Biochemist: The target is an Rrf2 family transcriptional regulator from Spirochaetota, possibly a single domain of it: MKMKLSTRTRYGLRMLIALAKKFNQGPYQISEISRLEEISEKYLGQISIILRNNGIIESTRGSQGGFYLTKDPALLNLKDIVEILEGDISLVSCSDINGECNRTSQCVTKDIWEEVNNAIKSTLSKYTLQDIVDLSNTKDGEMFYI

The starting antibody Fv, numbered sequentially along each chain, is: VH: QVQLQQPGTDLVKPGASVKLSCKASGYTITERAMHWVKQRPGQGLEWIGNIIPRLDITNQNEKFKNKATLTVDKSSSTAYMHLSSLTSEDSAVYYCAITAGNEIYWGQGTTLTVSS VL: DIVMTQSQKFMSTSVGDRVSVTCKASQNIYSDLAWYQQKPGQSPKALIYSASTRASGVPDRFTGSGSGTDFTLTISDVQSEDLTEYFCEQTLDDPKTFGGGTKLEIK

The predicted pose of the binder on its target:
């Protein structure tokens, strides 16, 4: 079984980490984020629509437009961020997996996948965006494909 | 208002240990990494390290790896730095500091004197 | 470790003058540089983040510039309270490191 975060979620997290490092330092120019994170300005614009619609960021107008966080990164839970970017964190439902279990109320594998989903959500809920910023300042390794 | 409260002075003998405190108020101590900085008289500033209180993870300057141990007591909102095997080289002002947005908040500093 | 060098330990100036304090990094730190002011007996006070962004409450006469390895703090219209010590700090990599300081004195 192969599980990967979407490109939108990976790049969205990198965008949010960059914004969090500059929190309350004014708008962060799209071109600068694009250069530093190696994400196209067009794709950053697409991600920003999702984040702005959920009240996480705002933007400024003009050719020197930029983004900024609307909330302190210490108040932004990683589970909430991932759910905004990825959608509902759900591996499978019994009826969706394969048709192997036509009796969802009696499907034993459903209980196993719910336990895994809950573990994923529980793990993500331990972190704030500020925690991730602080970790990135102390580690050299990659975080997933971010 | 964010404040970091440190005792003003401490006098200790060579070879002893000391535990320096930094009490946080005006924010929840688990929100941000707590940094510690050393300043010897007439010299520049040296970053000792930090602790990420929510995760109980420390990152320290290798120079201070065997000298300083960083901890946080979440219930008292107090960060601690334990300095061991004190010598005259450890006589300095020690600051705690955090970054919140575009602000850095510093404690007032504790002046540690190591003297026989 | 990234070495931060402030080549002038002392600089003489007069109230009303324009003075520039320099800081050089031993390697590219992009714009990850902060400037601090420290008055005698006080903790450091942040002036500039990210090479050029003024901290809250810092007067417009303080400007930061530069990127890469060469950075400058410029004080226009120097005031008497500005005659104190200034440090740069690289914020790119651990360990964070500071320059040795530059003290502004009355000429």

All structures and binding effects here are computed rather than measured.

Is a gain, a loss or no change predicted from heavy-chain A100V with light-chain D93S?

Structural biologist: A gain. Neither old residue has a steady contact, whereas heavy-chain V100 grazes target D72 and light-chain S93 rests against target D140. Removing a negative charge near that aspartate may help, but the pose also shifts and light-chain S50 loses its hydrogen bond to target K22, so the cause is uncertain. Both mutations enter the running best.

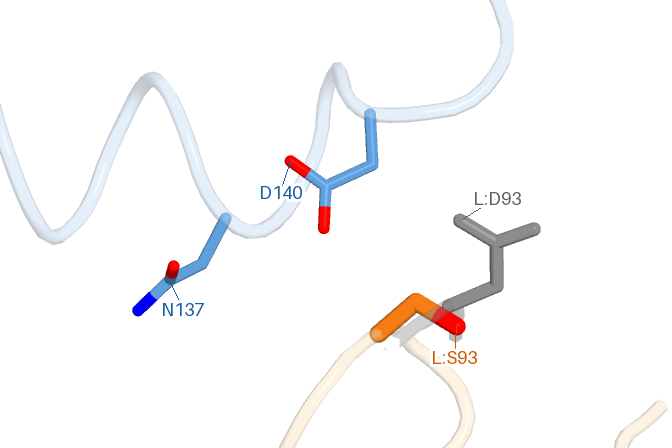
Light-chain D93S near target N137 and D140, with the old side chain gray, the new one orange and target residues blue. Throughout, dashed lines are the polar contacts of just the one model drawn; the text goes by what most predictions agree on, which may be fewer bonds.

Biochemist: What is the computed verdict on light-chain D94Y: tighter, looser or the same?

Structural biologist: Looser. The aspartate in CDR-L3 sits against target T138, while the tyrosine only brushes target T138 and I146. The ring seems to fit less snugly in this setting, so the aspartate stays.

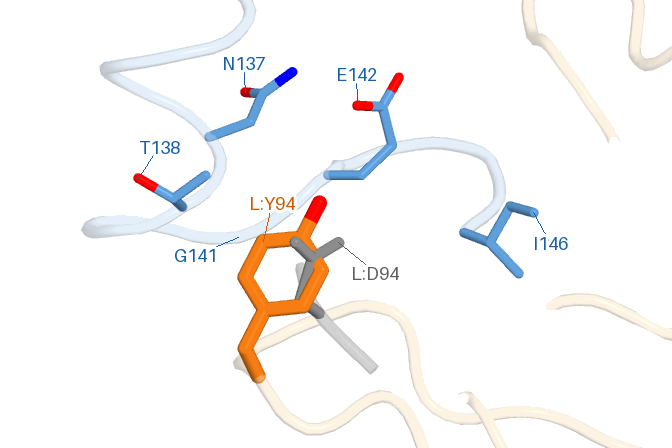
Light-chain D94Y with target N137, T138 and I146.

Biochemist: Would the antibody be expected to bind better or worse after heavy-chain R54A and N102Y?

Structural biologist: Far worse, with no reliable pose. In the running best, heavy-chain R54 forms a salt bridge with target D131, and heavy-chain N102 hydrogen-bonds to the backbone of target N24. Alanine cannot keep the bridge and tyrosine adds bulk, but either could be responsible.

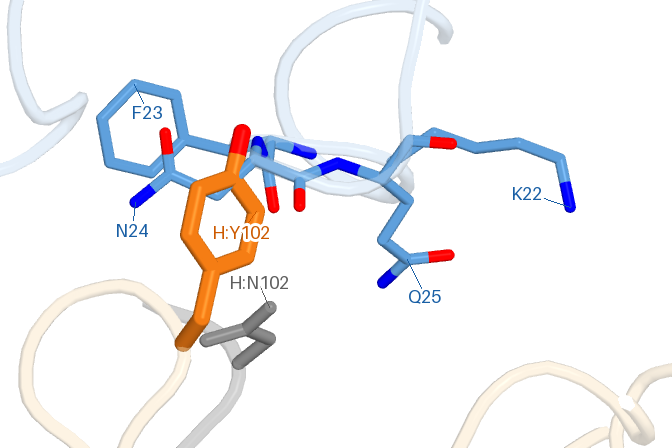
Heavy-chain N102Y, laid onto the earlier design's pose, beside target K22, F23, N24 and Q25.

Biochemist: How should the heavy-chain E31D variant rank against the running best in predicted binding?

Structural biologist: Above it, and it takes over. Both acids lie against target A74, so this CDR-H1 mutation shortens the side chain while keeping its charge and partner. The pose shifts, bringing light-chain Y49 against target Q25, while heavy-chain R32 and N102 lose their hydrogen bonds to target Q130 and N24, respectively. That exchange doesn't clearly explain the gain.

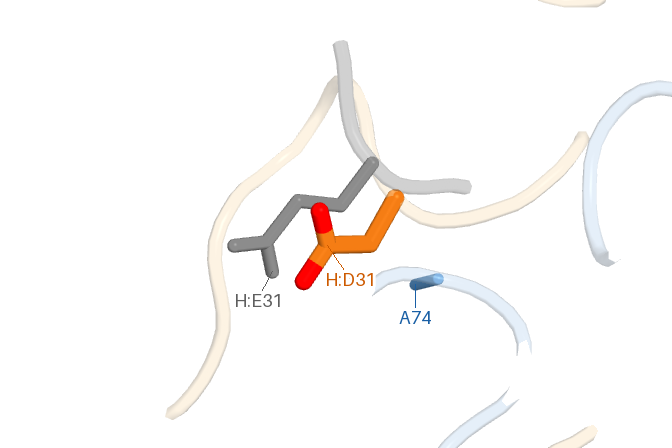
Heavy-chain E31D next to target A74.

Biochemist: Should heavy-chain A33L with R54T be considered a gain-of-binding variant?

Structural biologist: No, it is predicted to lose a great deal, and no convincing complex emerges. Heavy-chain A33 nestles against target D134 and hydrogen-bonds to it through its backbone, so leucine may crowd a close approach. Threonine also gives up the arginine's salt bridge to target D131, so the blame can't be divided.

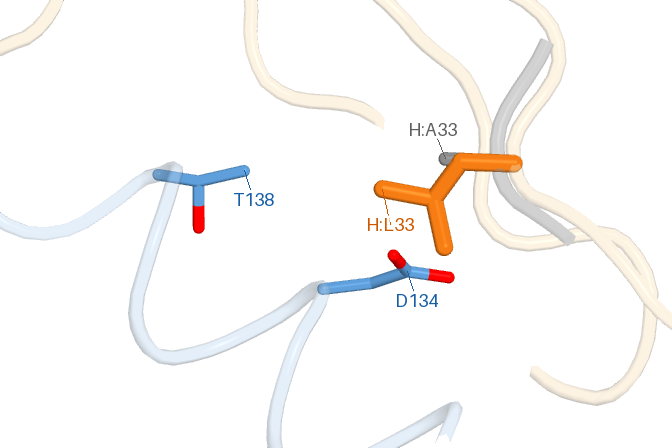
Heavy-chain A33L, superposed on the earlier design's pose, with target D134 and T138.

Biochemist: Gain, loss or no change from heavy-chain N102G with light-chain S31N?

Structural biologist: A predicted gain. Heavy-chain N102 leans on target Q25, whereas glycine only skims target F23 and Q25, and neighbouring heavy-chain G101 gains a backbone hydrogen bond to target N24. Light-chain S31 has no lasting contact, but asparagine hydrogen-bonds to target K22. A more flexible CDR-H3 and a longer polar side chain in CDR-L1 could each contribute. Both are carried forward.

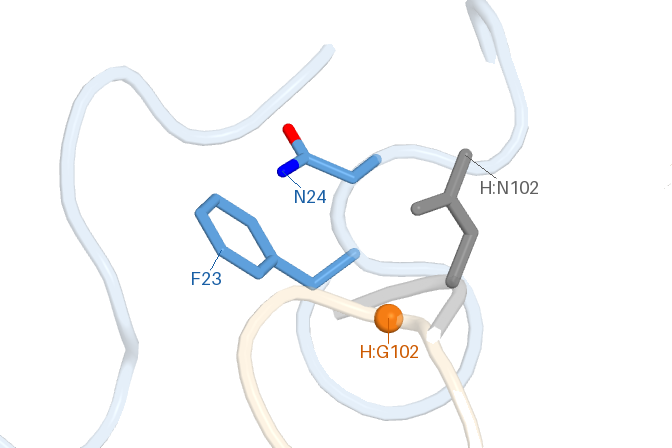
Heavy-chain N102G near target F23 and N24, with the old binder laid onto the new pose.

Biochemist: Give a verdict on heavy-chain L55I: tighter, looser or the same?

Structural biologist: Looser, by prediction. Leucine and isoleucine both meet target Y127 and L135 from CDR-H2, so the contacts alone don't explain it. Isoleucine branches closer to the backbone and may fit this hydrophobic patch less well.

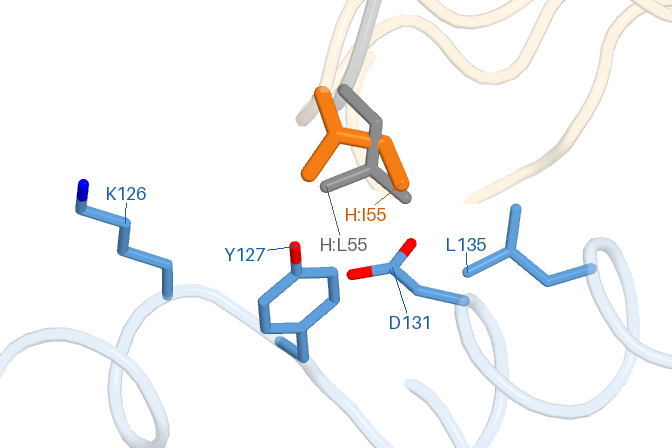
Heavy-chain L55I among target K126, Y127, D131 and L135.

Biochemist: Would modelled binding be better or worse after heavy-chain T99S?

Structural biologist: Neither, it should be similar. This CDR-H3 position has no steady target contact with either residue, so the lost methyl group probably matters little. The running best keeps threonine.

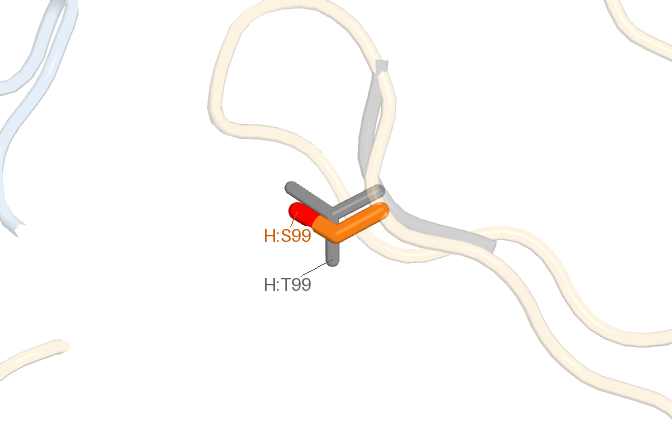
Heavy-chain T99S, with no target residue close enough to draw.

Biochemist: Where does heavy-chain I57Y with light-chain D94Y rank against the running best?

Structural biologist: About level in predicted binding, so neither is kept. Heavy-chain Y57 makes fuller contact with target L135 than the isoleucine does. Light-chain D94 by now touches target N137 and T138, with a backbone-to-backbone hydrogen bond to the former. Tyrosine still touches target N137 but bonds to the backbone of target D134 instead, and heavy-chain N59 also loses target T138. Gains and losses may cancel, though the background has changed since light-chain D94Y appeared alone.

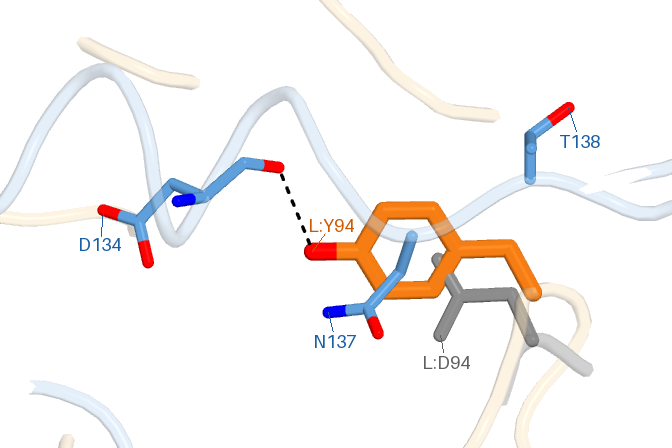
Light-chain D94Y with target D134, N137 and T138.

Biochemist: Does heavy-chain D31L with A33L count as a gain-of-binding variant?

Structural biologist: No, the predicted loss is large, and the antibody cannot be placed with confidence. One mutation removes the acid beside target A74, and the other enlarges the alanine against target D134. Both variants containing heavy-chain A33L fare badly, which fits crowding, but neither isolates it.

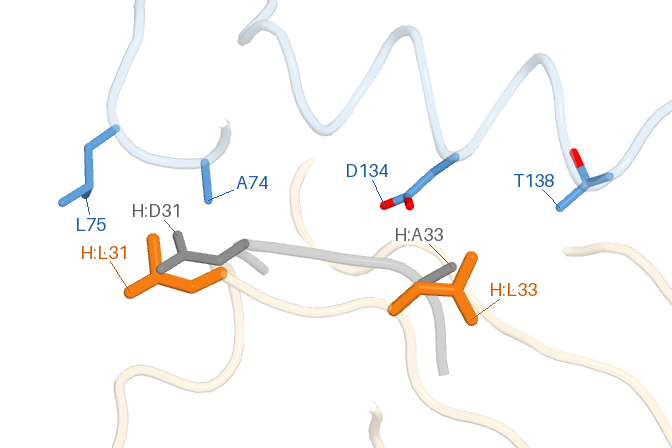
Heavy-chain D31L and A33L with target A74, L75, D134 and T138.

Biochemist: Is it a gain, a loss or no change for heavy-chain R54N?

Structural biologist: A predicted loss. Asparagine hydrogen-bonds to target D131 and the backbone of target K126, and heavy-chain L55 gains contact with target D131, but the arginine's salt bridge is gone. Neutral hydrogen bonds apparently don't replace the charge pair, which also fits the alanine and threonine variants.

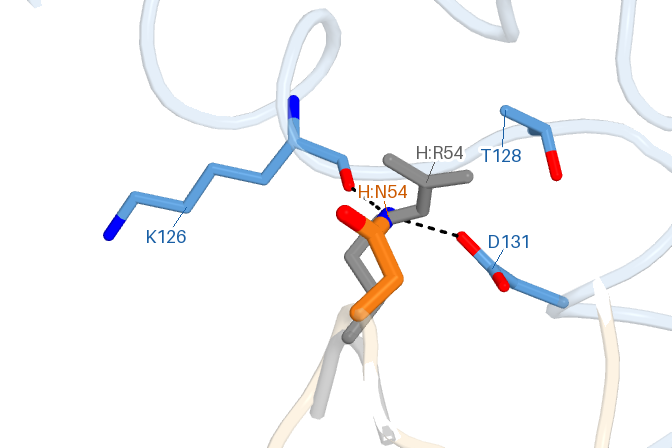
Heavy-chain R54N beside target K126, T128 and D131.

Biochemist: And heavy-chain D31K with light-chain D94N: tighter, looser or the same?

Structural biologist: Much looser in the prediction, with no dependable pose. Lysine reverses the charge and adds length beside target A74, while asparagine neutralizes the residue against target N137 and T138. Either aspartate may matter, and this variant can't separate them.

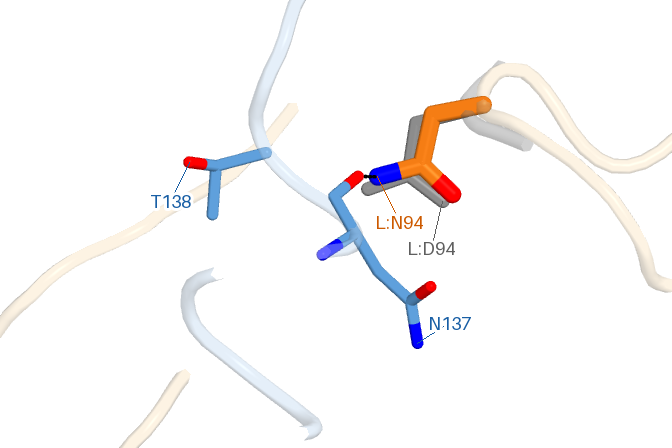
Light-chain D94N near target N137 and T138.

Biochemist: Would the antibody bind better or worse after heavy-chain L55S?

Structural biologist: Far worse, as computed, and the binding mode becomes uncertain. Serine is small and polar, so it presumably cannot cover target Y127 and L135 as leucine does. Together with the isoleucine result, this suggests that both hydrophobic bulk and shape matter.

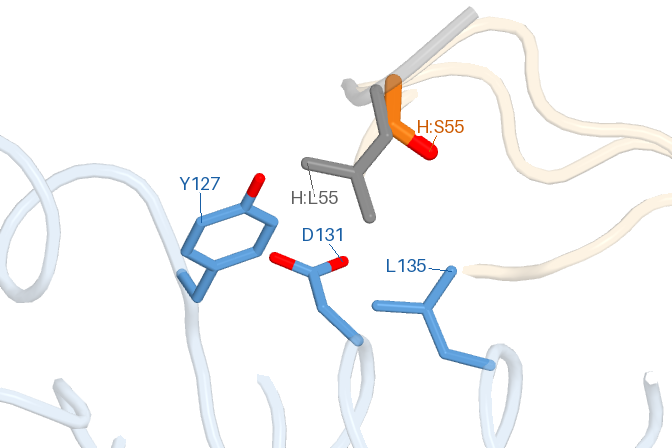
Heavy-chain L55S with target Y127, D131 and L135.

Biochemist: How should heavy-chain L55I with light-chain Y30G be ranked?

Structural biologist: Below the running best in predicted binding. Isoleucine again retains target Y127 and L135, but glycine gives up the tyrosine's contact with target L36, and heavy-chain R32 loses touch with target Q130. Since heavy-chain L55I is unfavorable alone, the cost of losing the ring is unclear.

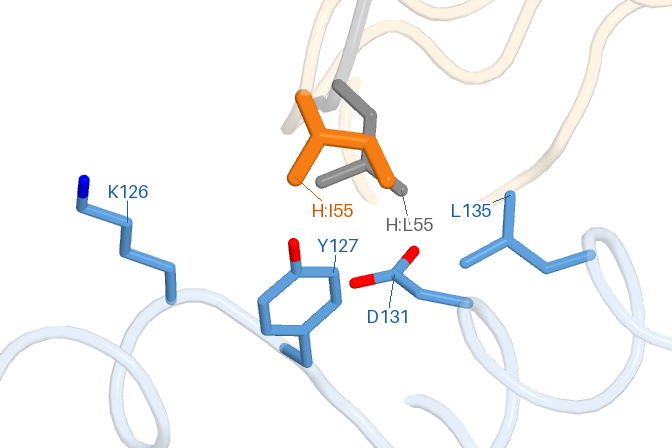
Heavy-chain L55I alongside target K126, Y127, D131 and L135.

Biochemist: Which design is best overall?

Structural biologist: The one with heavy-chain E31D, A100V and N102G plus light-chain S31N and D93S. Its predicted binding is far better than the starting antibody's, with moderate confidence in the interface. Its sequence is: VH: QVQLQQPGTDLVKPGASVKLSCKASGYTITDRAMHWVKQRPGQGLEWIGNIIPRLDITNQNEKFKNKATLTVDKSSSTAYMHLSSLTSEDSAVYYCAITVGGEIYWGQGTTLTVSS VL: DIVMTQSQKFMSTSVGDRVSVTCKASQNIYNDLAWYQQKPGQSPKALIYSASTRASGVPDRFTGSGSGTDFTLTISDVQSEDLTEYFCEQTLSDPKTFGGGTKLEIK

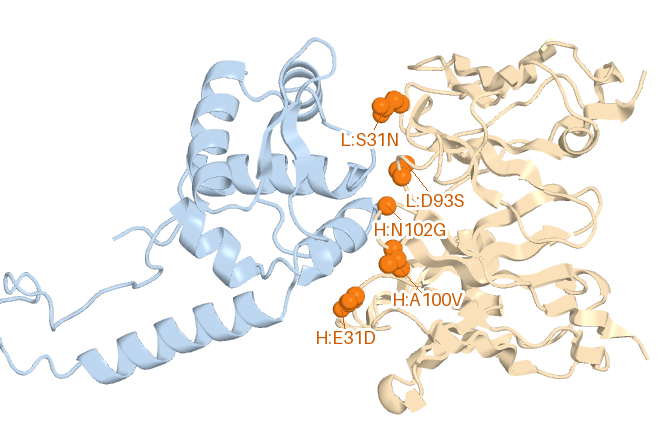
The final complex, with the target pale blue, the binder pale orange and side chains that differ from the start as orange spheres.

Biochemist: What does this target want from a binder?

Structural biologist: The predictions most clearly favor two CDR-H2 residues: positively charged heavy-chain R54 opposite target D131, and hydrophobic heavy-chain L55 against target Y127 and L135. Nearby, heavy-chain I52 covers target D134 and L135, and heavy-chain R32 pairs with target D72, though neither is varied. Aspartate is preferred to glutamate at heavy-chain position 31, beside target A74, and a small residue probably suits heavy-chain position 33, against target D134.

Target K22, N24 and Q25 appear to want polar partners. Light-chain N31, D32 and S50 engage the lysine, light-chain S50 also bonds to the glutamine, and the heavy-chain G101 backbone reaches the asparagine. Light-chain D94 holds target N137 and T138.

The predictions argue against neutralizing heavy-chain R54, shrinking or rebranching heavy-chain L55, and introducing light-chain D94Y alone. Enlarging heavy-chain A33 or removing the charge of heavy-chain D31 also looks risky, although that evidence comes only from paired mutations.